Biochemist: The target is a DUF7793 domain-containing protein from Gelidibacter, possibly just one domain of it, with this sequence: MLAENDYATYEIIDGIVHVIYKNIDLDISRSVRIVKDRLQLQAGRFMPVLCDIRAIQGINKAARAYLSLEGSAFVNAVAFVIDSPVSEMLSDIYVTTNAPTIPTKSFLNHKEAIKFLNRFR

The starting design is a 67-residue minibinder: QEEEEEEEEEEEIEEFVKALKLLLRFIEEDFEDDDDDDDGDDILEQFAQILRRFIRRLLRRLERRAQ

Predicted complex (target, then binder):
């Protein structure tokens, strides 16, 4: 299953939601749209989510708060895919400032992220 | 060839600079949003954790380049 909006592309592969973020800054309005389209694709199913944040430019405080609470609806685990000091810093800021209650971890490639998420399918 | 290497090094430096700018935005965002009565210890600890991880990454990269 595939979906896309101005901010991300979405695909469900083997029970994992893959969200590939585009080259944007995240604020709360964009984050709300990103979550809304993810939820529509999930169709009421709890699923682990792979978040490829390699292209993201920034995530402000309101977006981080939203994504960690309401934005985590129907998510049982998160894996971030990072490749740079920027994407690593973004994931560190998110985890440190919002202390996610669901299993959350960062990886340097999709393969390791999927390995982590497999046990939550 | 030498210009290509300098461009690659400049791009690498830019990525570290961008990451530092993000950390600065985090600091400015959280300190500006705090009440005067707010307990700053949690914010300082968050900053210290993030900075410590960033410095470890930077040092590891510089050590690999020195080899």
């Amino acid at each position: 299953m595939l979906a896309e909006n101005d901010y991300a592309t979405y695909e469900i592969i083997d029970g994992i939601v893959h969200v590939i973020y585009k080259n944007i800054d995240l604020d709360i309005s964009r984050s709300v749209r990103i979550v809304k389209d993810r939820l529509q694709l999930q169709a009421g199913r709890f699923m682990p989510v792979l978040c490829d944040i390699r292209a993201i430019q920034g995530i402000n405080k309101a977006a981080r708060a939203y994504l960690s609470l309401e934005g985590s609806a129907f998510v049982n685990a998160v894996a971030f895919v990072i490749d740079s000091p920027v994407s690593e810093m973004l994931s560190d800021i998110y985890v440190t400032t919002n202390a996610p209650t669901i299993p959350t971890k960062s990886f340097l490639n999709h393969k390791e992220a999927i390995k982590f998420l497999n046990r939550f399918r | 060839q030498e210009e290509e290497e300098e461009e690659e090094e400049e791009e690498e430096i830019e990525e570290f600079v961008k990451a530092l700018k993000l950390l600065l935005r985090f600091i400015e965002e959280d300190f500006e949003d705090d009440d005067d009565d707010d307990d700053g210890d949690d914010i300082l600890e968050q900053f210290a954790q993030i900075l410590r991880r960033f410095i470890r990454r930077l040092l590891r990269r510089l050590e690999r380049r020195a080899q």

How does it sit on the target?

Structural biologist: It has two helices joined by an acidic loop, and it finds no convincing placement on the target. Every structure and binding verdict here is predicted by computation, and none is measured. Each variant is compared with the reference, the best design so far, which begins as this one.

Biochemist: Is binding impaired by A19→Y?

Structural biologist: Yes, it's predicted to be impaired. A small methyl group in the binder's first helix becomes a bulky aromatic ring. The ring may be hard to accommodate, but neither design docks reliably, so I can't point to a clash.

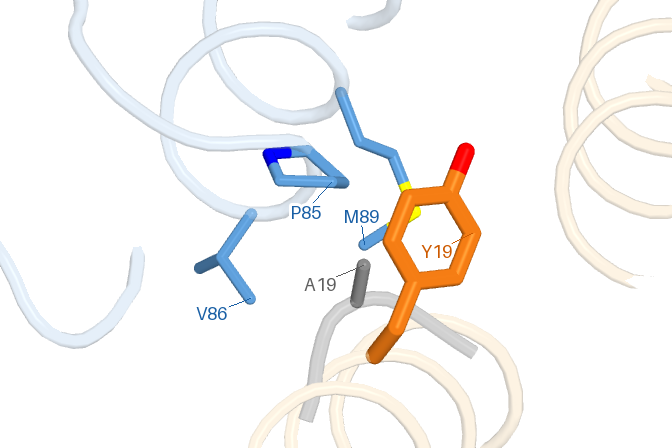
The binder's A19→Y beside target P85, V86 and M89, with the old side chain gray, the new one orange and target residues blue. Here and below, any dashes link polar atoms that lie close in one sampled model; only those that persist from model to model count as bonds in the text.

Biochemist: Does F54→M improve affinity for the target?

Structural biologist: No, predicted affinity is steady. Methionine keeps this position in the second helix large and hydrophobic, which may make it a fair substitute for phenylalanine. The binder's placement remains uncertain, and the reference is unchanged.

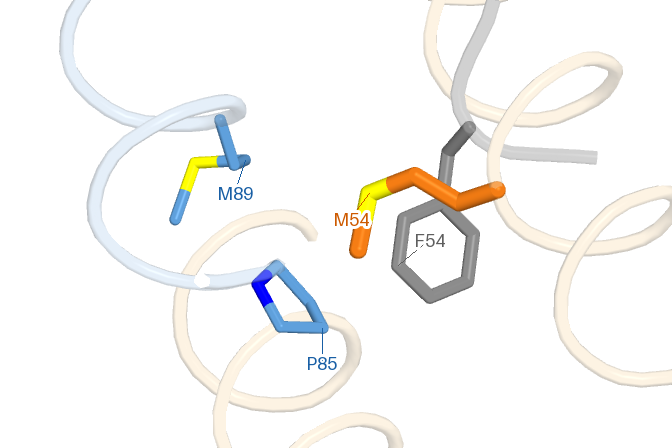
The binder's F54→M with target P85 and M89.

Biochemist: Tell me whether A19→M + E29→W + R57→H affects binding.

Structural biologist: It seems to: predicted binding weakens. The first helix gains two large hydrophobic side chains, and the second loses a positive charge. With three mutations and no trustworthy pose, I can't assign blame, though this is again a bulkier residue at 19.

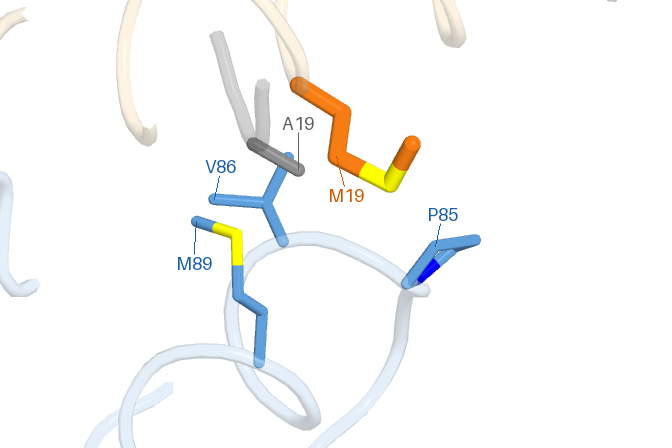
The binder's A19→M with target P85, V86 and M89.

Biochemist: Say we put F54→N into the binder. Gain, loss, or no real change?

Structural biologist: A predicted loss. Asparagine is small, polar and less suited to a helix. Since methionine is tolerated, I'd infer that this position prefers something greasy, although there are no dependable contacts to confirm it.

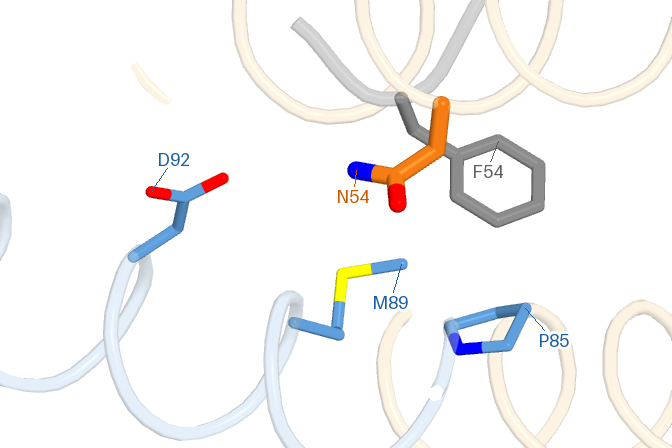
The binder's F54→N with target P85, M89 and D92.

Biochemist: Claim: L22→A + Q46→N and the reference bind about equally. True or false?

Structural biologist: False; the variant is expected to bind worse. It shortens a leucine in the first helix and a glutamine in the second. Lost hydrophobic surface or a less stable helix could be responsible, but without a settled pose the cause stays open.

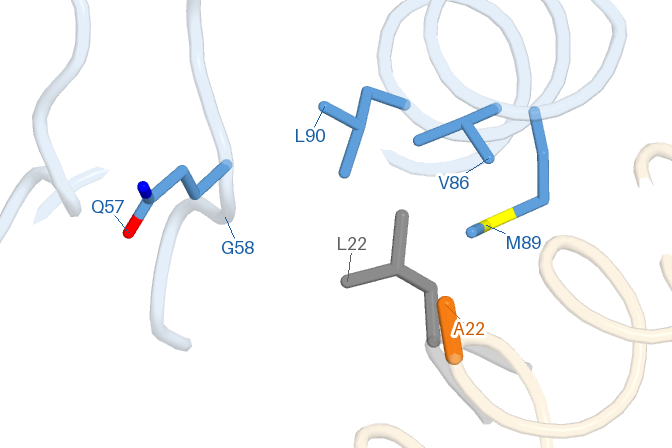
The binder's L22→A with target Q57, G58, V86, M89 and L90.

Biochemist: Does Q46→K impair binding?

Structural biologist: Not at all; predicted binding is enhanced, and this becomes the reference. The binder now takes up a well-defined position. K46, in its second helix, lies against target T96 and hydrogen-bonds to that residue's backbone. Lysine's long arm can rest on a threonine while its amino group reaches a carbonyl, which plausibly helps fix the helix in place.

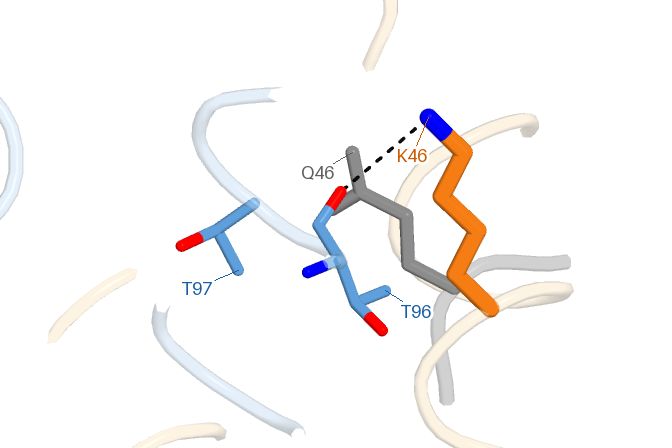
The binder's Q46→K with target T96 and T97.

Biochemist: On this reference, does F54→N improve affinity?

Structural biologist: No, predicted affinity drops sharply. In the reference, the F54 ring covers target P85, E88 and M89, and with asparagine the binder loses its defined position altogether. Proline and methionine offer a nonpolar surface that a small amide probably covers poorly, which fits the earlier loss from this mutation.

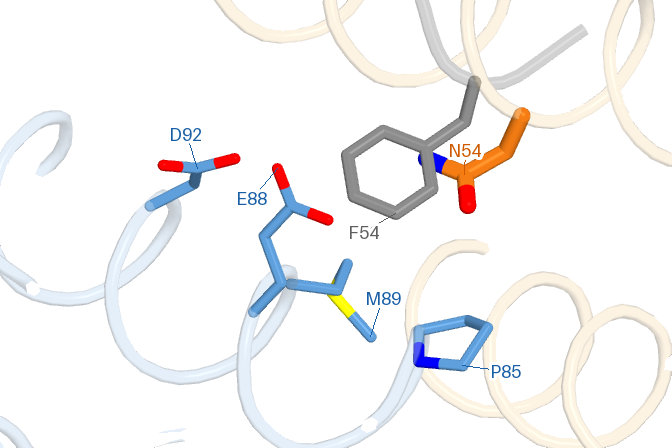
The binder's F54→N with target P85, E88, M89 and D92.

Biochemist: Tell me whether E15→Y affects binding.

Structural biologist: It seems to: modelled binding weakens greatly. E15, in the first helix, rests against target P85, whereas the tyrosine variant has no reliable placement. Aromatic rings often sit well on proline, but this spot may lack room for one. The reference stays.

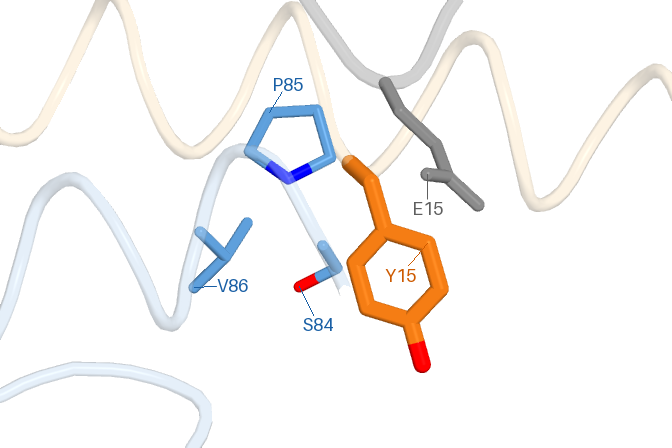
The binder's E15→Y with target S84, P85 and V86.

Biochemist: Say we introduce E15→Q + D33→Q + I50→V. Gain, loss, or no real change?

Structural biologist: A predicted gain, and all three carry forward. Q15 keeps the contact with target P85, using a side chain of glutamate's size. Q33, at the end of the first helix, gives up aspartate's salt bridge to target K61 but still leans on it. V50, in the second helix, touches the same target residues as isoleucine: M89, D92, I93 and T96.

Nearby, binder R53 gains a hydrogen bond to T96 and binder R57 meets E88, while binder F47 leaves T97 and F54 leaves P85 and E88. The smaller valine might let the helix settle differently, or shedding negative charge might help. No single mutation can take the credit.

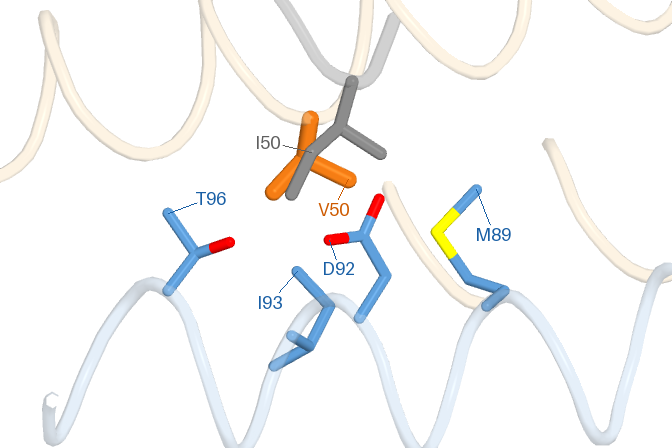
The binder's I50→V with target M89, D92, I93 and T96.

Biochemist: Claim: F26→S and the reference bind about equally. True or false?

Structural biologist: False; the variant is predicted to bind better and becomes the reference. F26, in the first helix, contacts target I59, L90 and I93, and serine keeps only I93. Binder F47 shifts from I93 to T97, and binder R53 comes against target D92. Giving up hydrophobic contact usually costs something, so the contacts don't readily explain this. Perhaps the ring keeps the helices from seating comfortably.

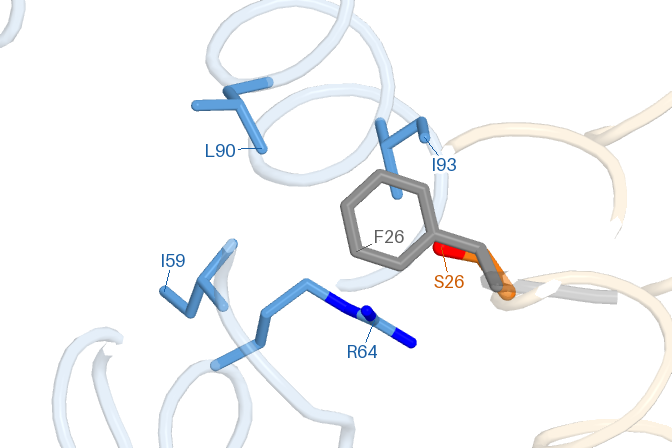
The binder's F26→S with target I59, R64, L90 and I93.

Biochemist: Is binding impaired by E2→S + G40→K?

Structural biologist: No, it's enhanced in the prediction, and both mutations join the reference. Position 2 is in the binder's N-terminal tail and 40 is at the start of its second helix, and neither touches the target consistently, before or after. Elsewhere, binder F47 regains target I93, S26 loses it, and binder E29 loses a hydrogen bond to the backbone of target K61. Any benefit is presumably indirect: both mutations make a very acidic binder less negative, and lysine suits a helix better than glycine does.

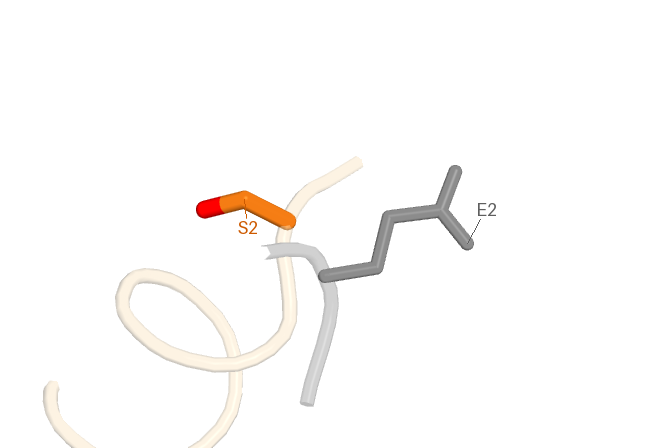
The binder's E2→S, with no target residue near enough to draw.

Biochemist: Does F47→H + F54→N + R57→L raise affinity?

Structural biologist: No, predicted affinity falls a long way. All three lie in the second helix. H47 keeps target T97 but lets go of I93. N54 still touches target M89 and adds a hydrogen bond to D92. L57 stays beside target E88 but cannot form arginine's salt bridge.

Binder D34 also loses its salt bridge to target K61, and V50 loses M89, although S26 regains I93 and E29 returns to K61. The new hydrogen bonds apparently don't make up for the lost hydrophobic cover and charge pairing. F54→N is a suspect, since it is unfavorable alone, but the others may contribute.

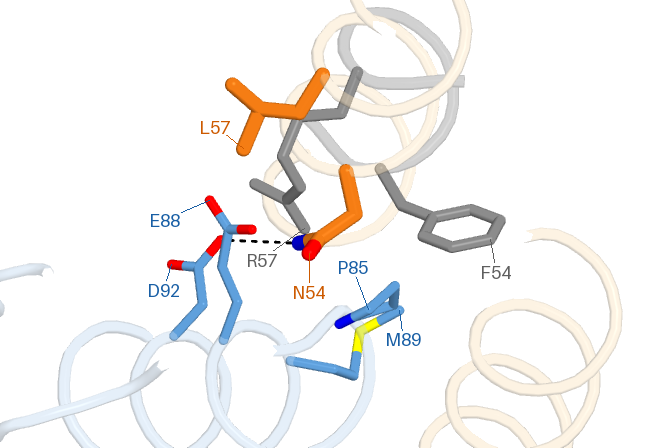
The binder's F54→N + R57→L with target P85, E88, M89 and D92.

Biochemist: Tell me whether K18→R affects binding.

Structural biologist: It doesn't appear to in the prediction. K18, in the first helix, only grazes target V86, and arginine makes fuller contact. Both are long and positive, and the extra contact seems to be worth little. The reference keeps lysine.

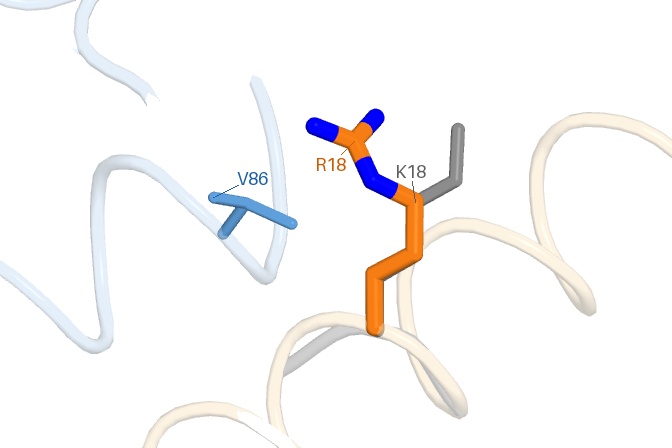
The binder's K18→R with target V86.

Biochemist: Say we make A19→S + D30→I + R57→Y. Gain, loss, or no real change?

Structural biologist: A large predicted loss, and the binder no longer docks convincingly. In the reference, A19 nestles against target P85, V86 and M89. D30, further along the first helix, touches target K61 and forms a salt bridge with R64, while R57 pairs with target E88. The variant puts a hydroxyl against a nonpolar patch and removes the charge from both pairings, and any of these could hurt. The same patch may explain the earlier losses with tyrosine and methionine at 19, if it only has room for something small.

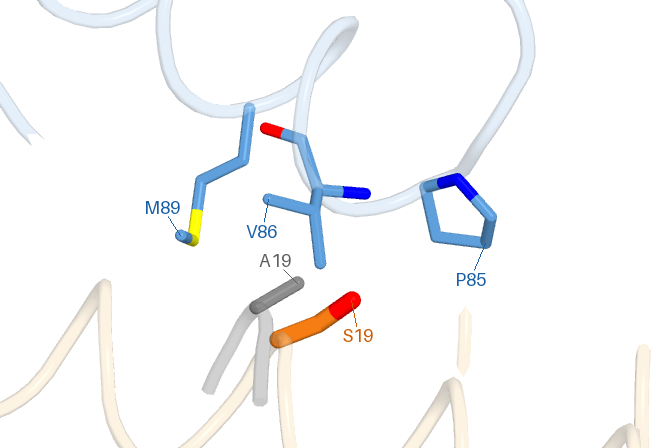
The binder's A19→S with target P85, V86 and M89.

Biochemist: Claim: L22→I and the reference bind about equally. True or false?

Structural biologist: True, about equally by prediction, so leucine stays. L22 sits against target M89 and L90, and isoleucine keeps those and adds V86. This patch seems content with either shape of a medium-sized hydrophobic residue. That is consistent with the earlier loss involving alanine here, though that variant also changes position 46.

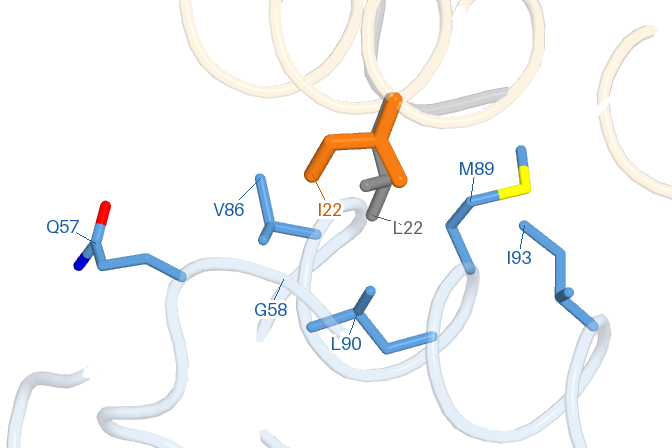
The binder's L22→I with target Q57, G58, V86, M89, L90 and I93.

Biochemist: Does E7→K impair binding?

Structural biologist: No, predicted binding is preserved, and the reference is unchanged. Position 7, early in the first helix, makes no lasting contact with the target as either residue. Reversing its charge brings no clear benefit, so making the binder less acidic isn't enough by itself.

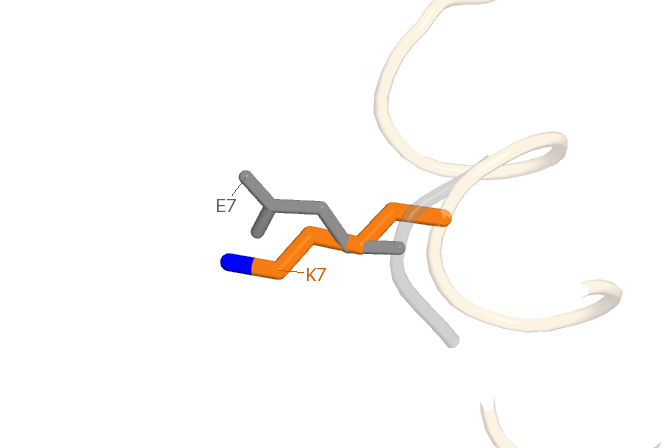
The binder's E7→K, with no target residue near enough to draw.

Biochemist: Does K18→I + R57→M improve affinity?

Structural biologist: No, predicted affinity drops. I18 presses on target V86 more than lysine does, and M57 touches target P85 and E88, but the salt bridge to E88 is gone. I suspect that loss, since every variant replacing R57 fares worse. None changes it alone, however, so isoleucine could share the blame.

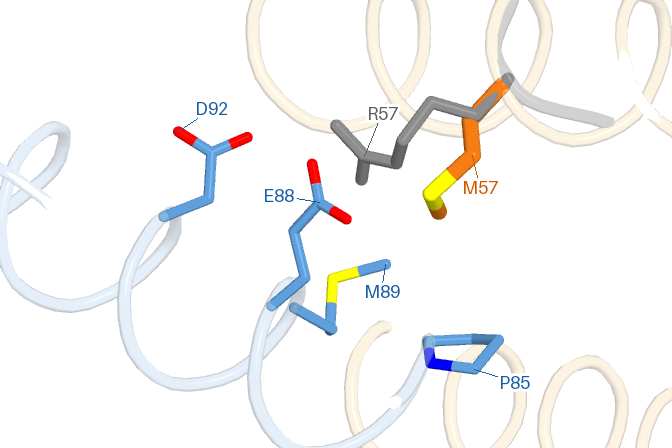
The binder's R57→M with target P85, E88, M89 and D92.

Biochemist: Which design comes out best overall?

Structural biologist: The one carrying E2→S + E15→Q + F26→S + D33→Q + G40→K + Q46→K + I50→V. It is predicted to bind far better than the start, with a confidently modelled interface: QSEEEEEEEEEEIEQFVKALKLLLRSIEEDFEQDDDDDDKDDILEKFAQVLRRFIRRLLRRLERRAQ

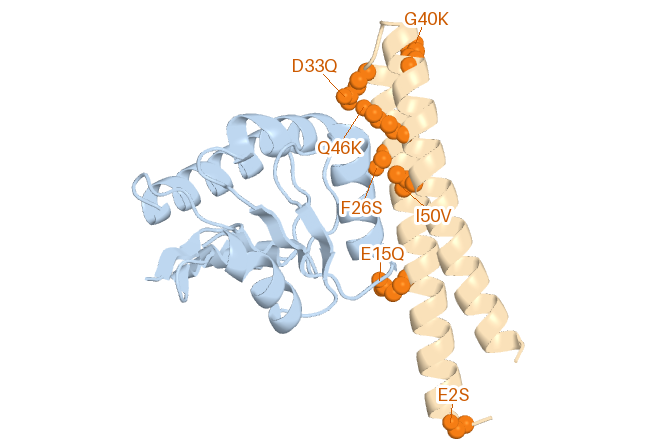
The whole final complex, with the target pale blue, the binder pale orange and the side chains that differ from the start as orange spheres.

Biochemist: So what does this target want from a binder?

Structural biologist: The predictions favor hydrophobic cover along the target helix from P85 to T97. The binder's first helix supplies F16, a small A19, leucine or isoleucine at 22, and L23. Its second supplies F47, V50 and a large nonpolar residue at 54, against target M89.

Around that core, they favor polar and charged partners: binder Q15 by target P85, K46 by T96 and T97, R53 with D92 and T96, and R57 with E88. Near the binder's loop, D30 pairs with target R64 and D34 with K61, with Q33 alongside. Serine is preferred to phenylalanine at 26, so more bulk isn't always better.

They disfavor tyrosine at 15 or 19 and asparagine at 54. On weaker evidence, from combined mutations, they also argue against methionine or serine at 19, alanine at 22, histidine at 47, and removing the charges of D30 and R57.